A nanobody against an Enterococcus cecorum RelE/ParE family toxin

The target, a type II toxin-antitoxin system RelE/ParE family toxin from Enterococcus cecorum: MKEYQVIITESAIENLEDIYEYIALKLQSPNVTSSLYQKIKRAIFSLNVMPFRYKMTDIEPGRSQGLHQMRVENYYVFYLIIANKVYVTNILYCHPDISARLTQDEEK

The starting nanobody, numbered sequentially along its chain: QVQLVESGGGLVQAGGSLRLSCAASGNVYNILVMGWYRQTPGSQRELVATIDKAVSANAGNTNYVDSVKGRFTISGDNAKNTVYLQMSSLKPEDTAVYYCNLIQLGPVPPSVRFYWGQGTQVTVSS

Predicted structure:
Amino acid sequence: MKEYQVIITESAIENLEDIYEYIALKLQSPNVTSSLYQKIKRAIFSLNVMPFRYKMTDIEPGRSQGLHQMRVENYYVFYLIIANKVYVTNILYCHPDISARLTQDEEK
Amino acid sequence: QVQLVESGGGLVQAGGSLRLSCAASGNVYNILVMGWYRQTPGSQRELVATIDKAVSANAGNTNYVDSVKGRFTISGDNAKNTVYLQMSSLKPEDTAVYYCNLIQLGPVPPSVRFYWGQGTQVTVSS
């Protein structure tokens, strides 16, 4: 089967660290925090095979640019597939207004 | 905006070499990957080579389409936002318009932005 190299960008790493710190501080439950972190990590590295199995985001311009989204618990993992590589760009909380956050801003 | 300017194309005999350059200017930040694609009339644009920019442990990692492995080398200068494609042992089937591509993270996650150059013609005569 075709395998892809999964690359976690610095932005996505920062997202993960923020998630870990938020849950650890708010919930004060290290076991839950570690479990969620491992679940997200496992899901990310599972993208090394069949990364097209998760849909592209419904929101432009991400859909037209081929940005995929994968849900893990209450988070979306966003990624691009280019050649034999999967670039994980961001990991964001599933907030009700996520559509507004996916809207492309104007360059100054 | 980001502008990409390709240079270095031209006419060359089979077996020859060319070096393409692509310089990015403008509001460049958080580059994920830069690359070269090529296109012949009536066909879709084909990936040729990529070089990773925004990876913490493996910056500079490359990828090539099989038909150019061992003949083409992509390289970059992080300080200048420039990538190069060294093309050797050129064949007539390498004849195409070569386009530079840059993908960067947008300022508001999860946005991404794609940029393309206008292209440079490479013609390899037999």

All structures and effects on binding here were computed, not measured, and reflect how a model judged each interface.

1. We begin with p.Leu105Val/p.Phe114Leu, both in CDR3, which gave a predicted loss. Leu105 had rested on target Thr89, which the shorter valine only grazed. Phe114 had covered target Gln65 and Leu80, whereas leucine found no lasting partner. Both side chains stayed hydrophobic, so the problem was probably reach or shape.

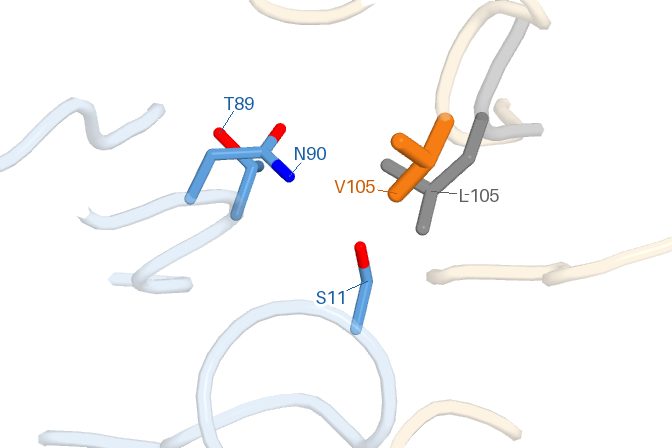
The p.Leu105Val change near target Ser11, Thr89 and Asn90, with the old side chain gray, the new one orange and target residues blue. The close-ups each come from a single predicted structure, whose polar contacts are dashed; a bond that most other predictions lack is treated as absent in the text.

2. The mutant p.Asp52Leu/p.Leu105His was predicted to bind worse than the parent sequence. In CDR2, Asp52 had formed a salt bridge with target Lys85 and a hydrogen bond with target Tyr87. Leucine, similar in size but nonpolar, kept only packing against the tyrosine. His105 added a hydrogen bond to target Ser11, apparently too little to compensate.

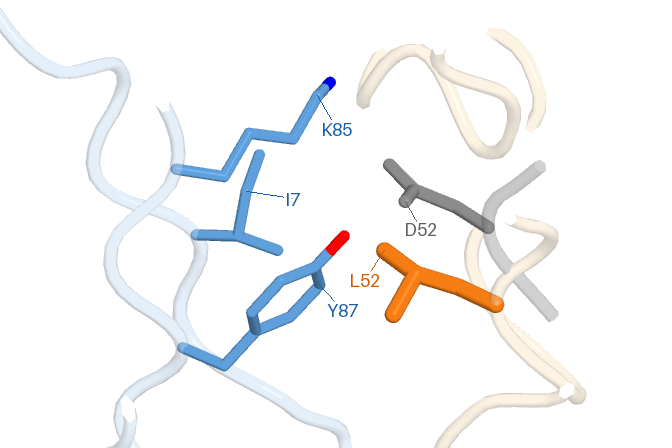
The p.Asp52Leu change with target Ile7, Lys85 and Tyr87.

3. With p.Leu32Tyr/p.Pro110Val, the predicted loss was large. Leu32 in CDR1 had touched target Thr9, and Pro110 in CDR3 had nestled against target Phe78, Leu92 and Leu102. The model could no longer place the nanobody reliably, so there were no new contacts to tell us whether the bulky tyrosine or the missing proline ring mattered more.

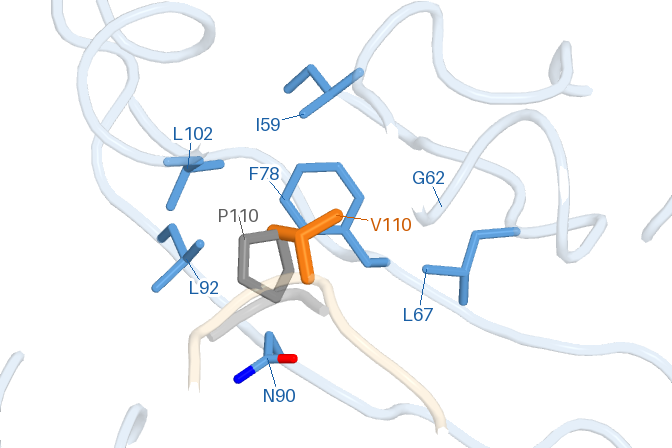
The p.Pro110Val change near target Phe78, Leu92 and Leu102.

4. Next came p.Thr50Ala/p.Pro110Gly, predicted to diminish binding sharply, again without a dependable placement. Thr50 in CDR2 had only brushed target Ile82. That made position 110 the likelier cause, since glycine gives up both the hydrophobic surface of proline and its restraint on the backbone.

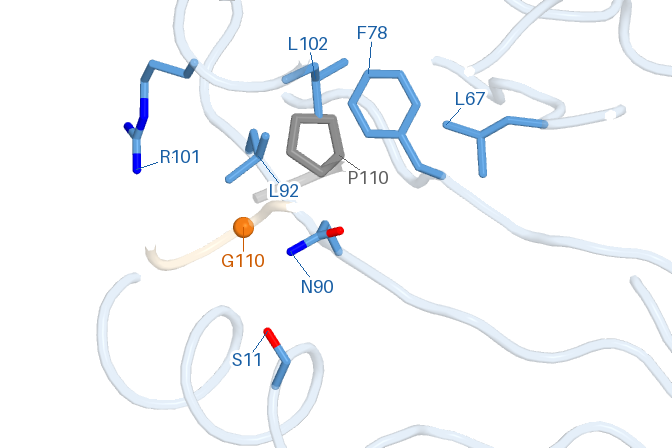
The p.Pro110Gly change near target Leu67, Phe78, Leu92 and Leu102.

5. The pair p.Val33Ser/p.Asp52Leu was far less likely to bind, by the model, and no clear arrangement emerged. Val33 in CDR1 had lain at the edge of target Tyr87, the residue to which Asp52 was hydrogen-bonded. Altering both neighbors may have undermined the hold on that target strand.

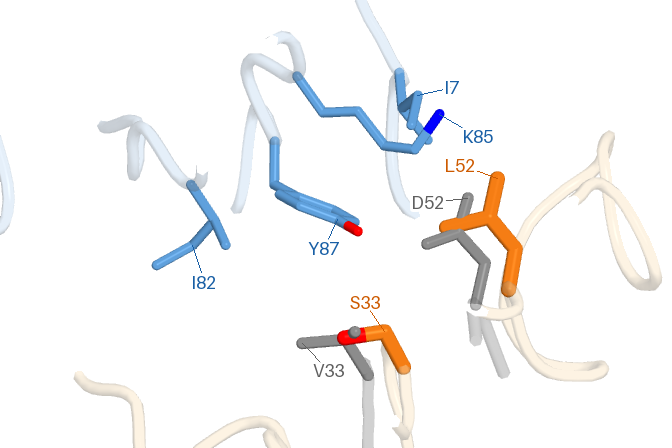
The p.Val33Ser/p.Asp52Leu changes with target Ile82, Lys85 and Tyr87.

6. In CDR1, p.Asn30Arg/p.Leu32Ile produced a predicted gain. Asn30 had lacked a regular partner, but the long, positive arginine reached Glu14 on a target helix and formed a salt bridge. Ile32 leaned on target Tyr87, where leucine had met target Thr9. Either could have contributed, and together they outweighed Leu105 loosening from target Thr89. This mutant became the parent sequence.

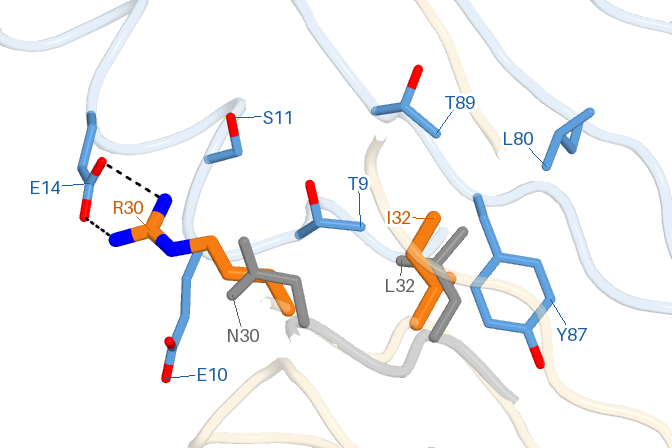
The p.Asn30Arg/p.Leu32Ile changes with target Thr9, Glu10, Glu14 and Tyr87.

7. The CDR3 changes p.Leu105Val/p.Pro107Ile were predicted to be harmless but no improvement, so the parent sequence stayed. Val105 settled against target Ser11, and position 107 traded target Asp105 for target Glu106. Valine was thus tolerable at 105 here, which cast suspicion on the removal of Phe114 in the first mutant.

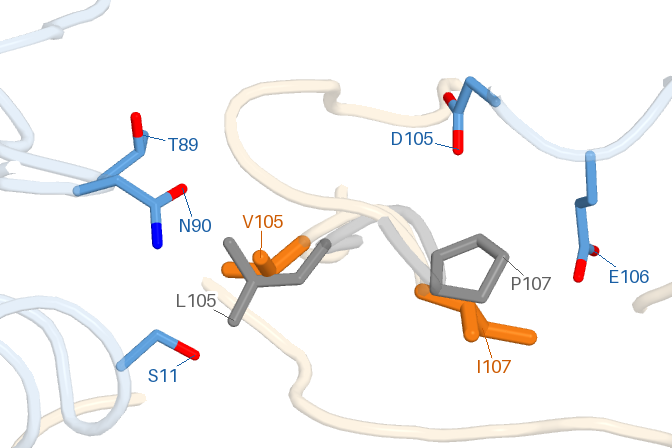
The p.Leu105Val/p.Pro107Ile changes with target Ser11, Thr89, Asp105 and Glu106.

8. For p.Gly106Arg/p.Pro107Gly, the model predicted much worse binding. Both CDR3 positions had been near target Asp105, yet neither new residue engaged the target, despite arginine's complementary charge. The salt bridge from Arg30 to target Glu14 also vanished. Moving a glycine and removing a proline may have reshaped the loop enough to disturb distant contacts.

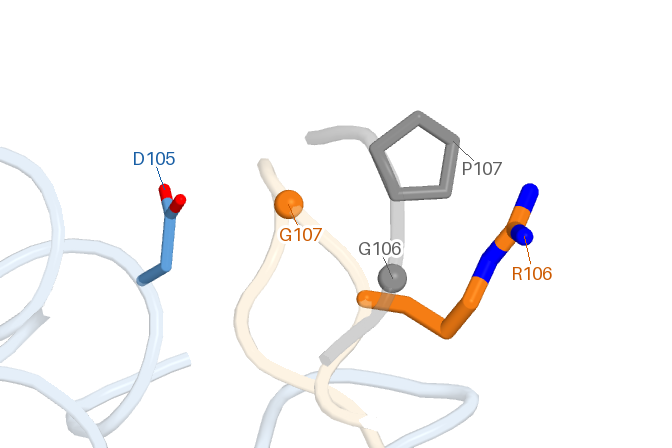
The p.Gly106Arg/p.Pro107Gly changes beside target Asp105.

9. Combining p.Arg30Phe/p.Leu105Gly was predicted to be harmful. Phenylalanine could not replace the salt bridge to target Glu14 and only skimmed target Glu10 and Ser11, while Gly105 gave up contacts that were already faint. I read this as support for a positive charge facing that acidic helix, although added CDR3 flexibility could also have hurt.

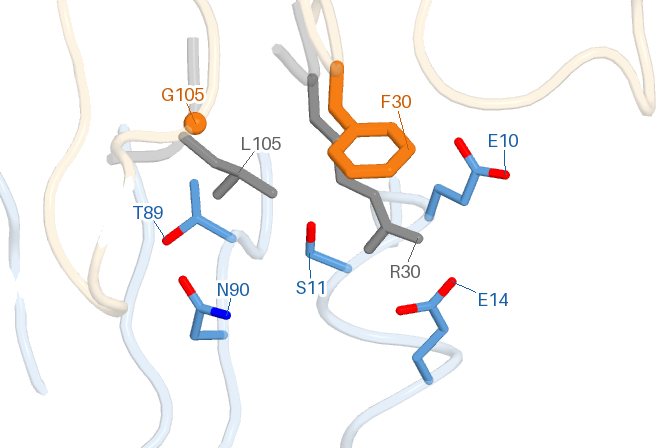
The p.Arg30Phe/p.Leu105Gly changes with target Glu10, Ser11, Glu14 and Thr89.

10. Predicted binding was essentially unchanged by p.Val55Ala/p.Pro109Leu, and the parent sequence was kept. In CDR2, position 55 exchanged target Ile7 for target Glu10. In CDR3, Leu109 pressed on target Asn90, which proline had scarcely reached. Unlike its neighbor at 110, this proline seemed replaceable.

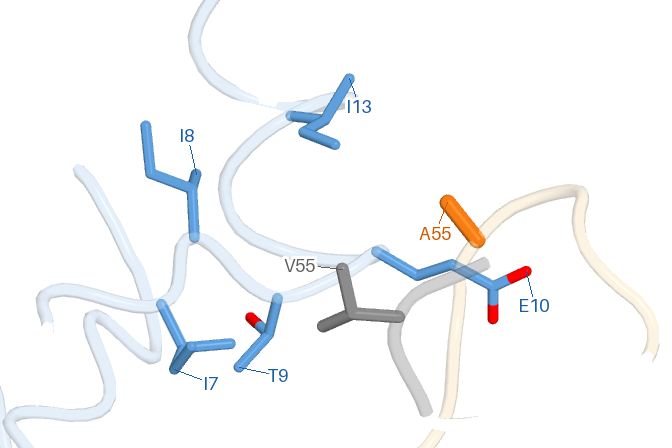
The p.Val55Ala change with target Ile7, Thr9 and Glu10.

11. The mutant p.Pro107Arg/p.Pro110Ser showed a predicted loss. Arg107 made a backbone hydrogen bond to target Asn90, and Ser110 bonded to the backbone of target Leu102. However, the hydrophobic packing of Pro110 was gone, and Val112 let go of target Gln65 and Leu80. The new polar contacts appeared to be a poor exchange.

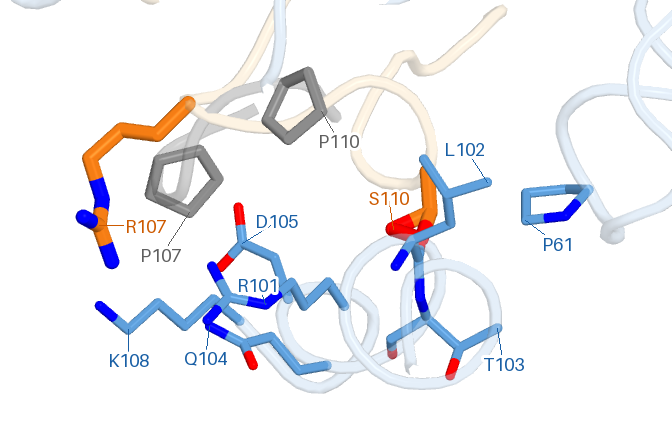
The p.Pro107Arg/p.Pro110Ser changes near target Arg101, Leu102 and Asp105, with the old binder laid onto the new pose.

12. With p.Val33Leu/p.Ala54Gly, there was no real predicted difference, and neither change was retained. Leu33 lay against target Tyr87 as valine had, suggesting that either aliphatic residue suited the ring. Position 54 in CDR2 remained on the fringe of target Glu10, with little to lose.

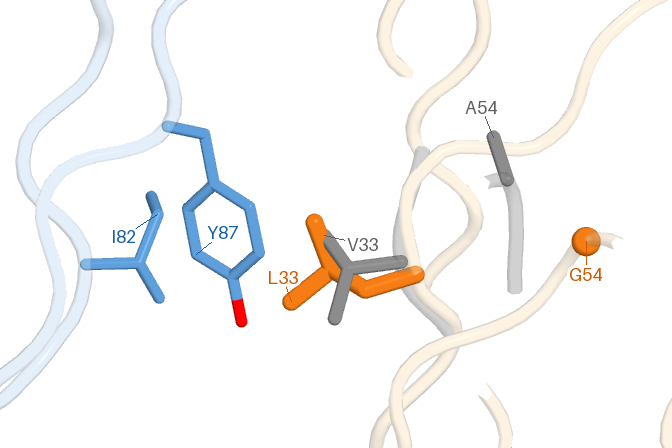
The p.Val33Leu/p.Ala54Gly changes with target Ile82 and Tyr87.

13. The changes p.Ile103Val/p.Val108His were predicted to be neutral, leaving the parent sequence in place. The shorter Val103 eased away from target Ile82, and His108 dropped valine's contact with target Arg101. Neither CDR3 contact seemed to carry much weight.

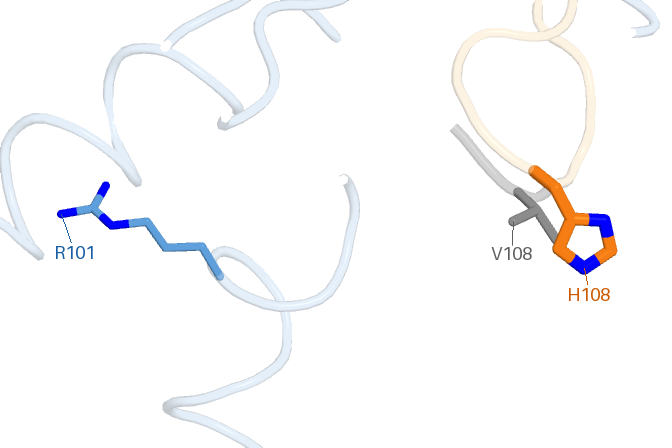
The p.Val108His change beside target Arg101.

14. By the model, p.Val55Leu/p.Pro109Tyr was less likely to bind. Leu55 left target Ile7 and Val112 left target Leu80, while Tyr109 packed against target Asn90 and Leu92. The same two contacts had disappeared harmlessly in mutant 10, so they did not explain the result. The extra bulk may have fitted poorly.

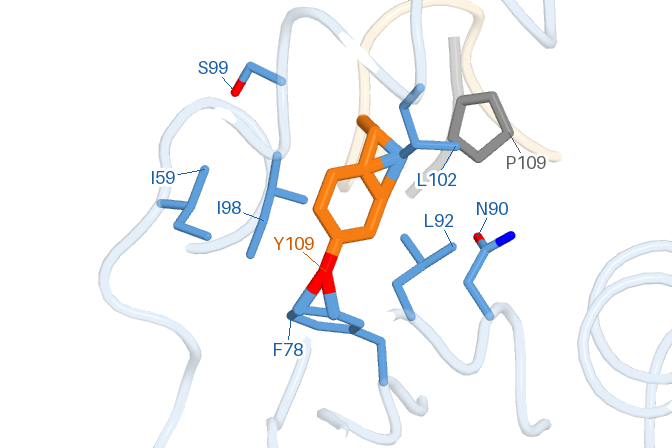
The p.Pro109Tyr change near target Phe78, Asn90 and Leu92.

15. In CDR2, p.Ala54Ser/p.Val55Thr left predicted binding about level and was not carried forward. Ser54 touched target Thr9 and made a backbone-to-backbone hydrogen bond with target Glu10, while the more polar Thr55 loosened from target Ile7. This edge seemed to accept small residues without rewarding them.

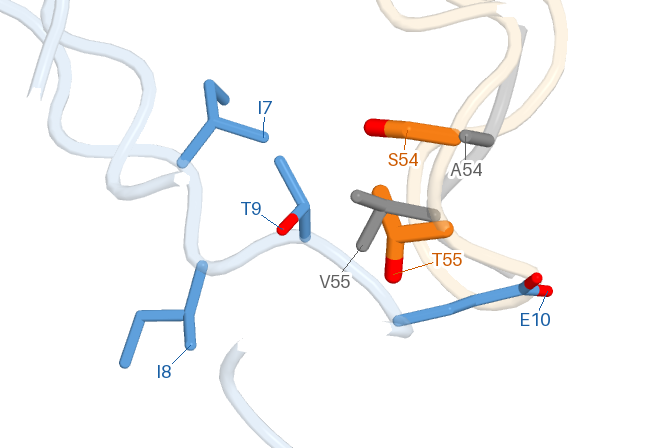
The p.Ala54Ser/p.Val55Thr changes with target Ile7, Ile8, Thr9 and Glu10.

16. The CDR3 pair p.Leu105Pro/p.Val108Ile was predicted to boost binding. Pro105 hardly met target Ser11, and Ile108 lost valine's contact with target Arg101, so direct contacts did not account for it. Elsewhere, Arg30 added packing on target Glu10, Ile32 added target Thr9, and Ile103 moved from target Ile82 to Leu80, which Val112 released. Proline may have stiffened the loop favorably, though its effect was not isolated. This mutant became the parent sequence.

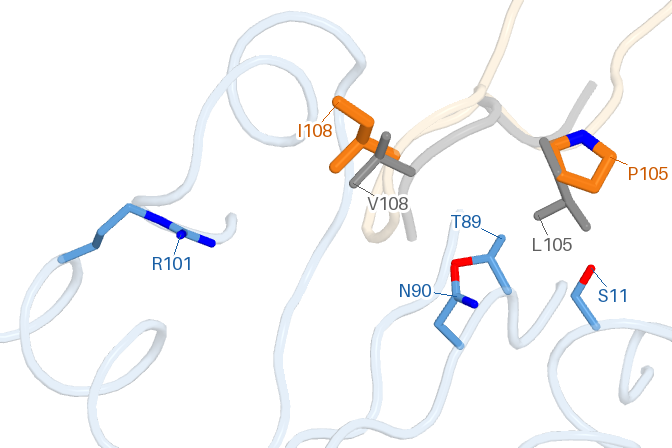
The p.Leu105Pro/p.Val108Ile changes with target Ser11, Thr89, Asn90 and Arg101.

17. A large predicted loss followed p.Pro110Ala/p.Val112Lys, with no trustworthy model of the complex. Pro110 had sat against target Ile59, Phe78 and Leu92. Val112 had packed on target Gln65 and Thr89, with its backbone hydrogen-bonded to that glutamine. Shrinking one nonpolar residue and putting a long, charged one at the other position plausibly unseated this stretch of CDR3.

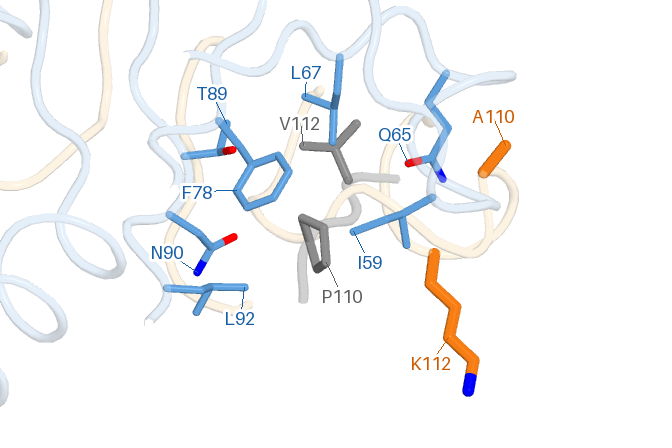
The p.Pro110Ala/p.Val112Lys changes near target Ile59, Gln65, Phe78 and Leu92, with the mutant laid onto the earlier design's pose.

18. The mutant p.Ile32Leu/p.Ile103Tyr was predicted to bind far worse. Leu32 kept target Thr9 but lost target Tyr87. Tyr103 spanned target Leu80 and Ile82, yet the nanobody shifted and Phe114 came off target Leu80. Leucine at 32 had been workable in the starting design, so I suspect that the large tyrosine displaced its neighbors.

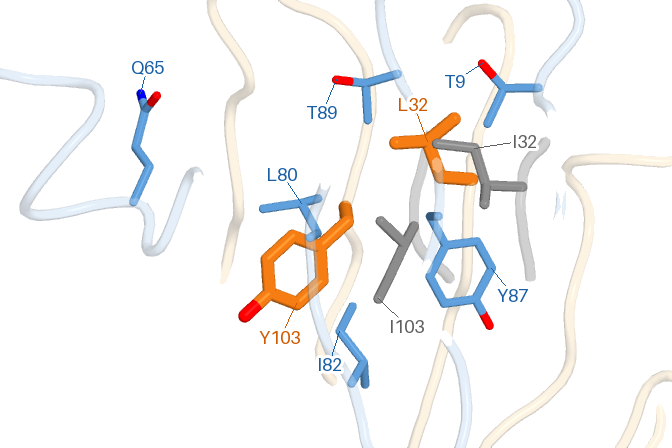
The p.Ile32Leu/p.Ile103Tyr changes with target Thr9, Leu80, Ile82 and Tyr87.

The best design overall was mutant 16, carrying p.Asn30Arg/p.Leu32Ile/p.Leu105Pro/p.Val108Ile. It was predicted to bind far better than the starting nanobody, and the model was confident in its interface.

Its sequence: QVQLVESGGGLVQAGGSLRLSCAASGNVYRIIVMGWYRQTPGSQRELVATIDKAVSANAGNTNYVDSVKGRFTISGDNAKNTVYLQMSSLKPEDTAVYYCNLIQPGPIPPSVRFYWGQGTQVTVSS

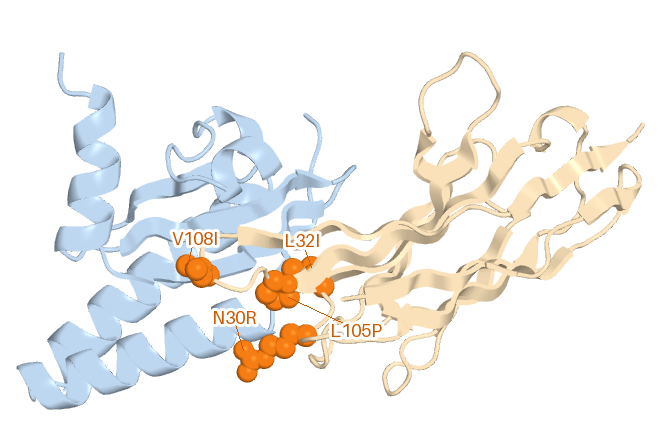
The whole final complex, with the target pale blue, the binder pale orange and side chains that differ from the start as orange spheres.

So what did this target want? With the caution that changes always came in pairs, the predictions favored a nonpolar CDR3 laid across the target's strands. Pro110 sat against target Ile59, Phe78 and Leu92, and every mutant that replaced it fared worse. Beside it, the model favored compact Val112 at target Gln65 and Thr89, aromatic Phe114 over target Gln65 and Leu80, and a modest aliphatic residue at 103. Proline at 105 and isoleucine at 108 helped as a pair, perhaps through loop shape.

Around that core, the predictions favored matched charges: Arg30 for target Glu14, and Asp52 for target Lys85 and the hydroxyl of target Tyr87. Aliphatic residues at binder positions 32 and 33 suited that tyrosine's ring, while 54 and 55 tolerated small side chains. The predictions argued against removing either salt bridge, and more tentatively against tyrosine at 32, 103 or 109, lysine at 112, and new glycines in CDR3.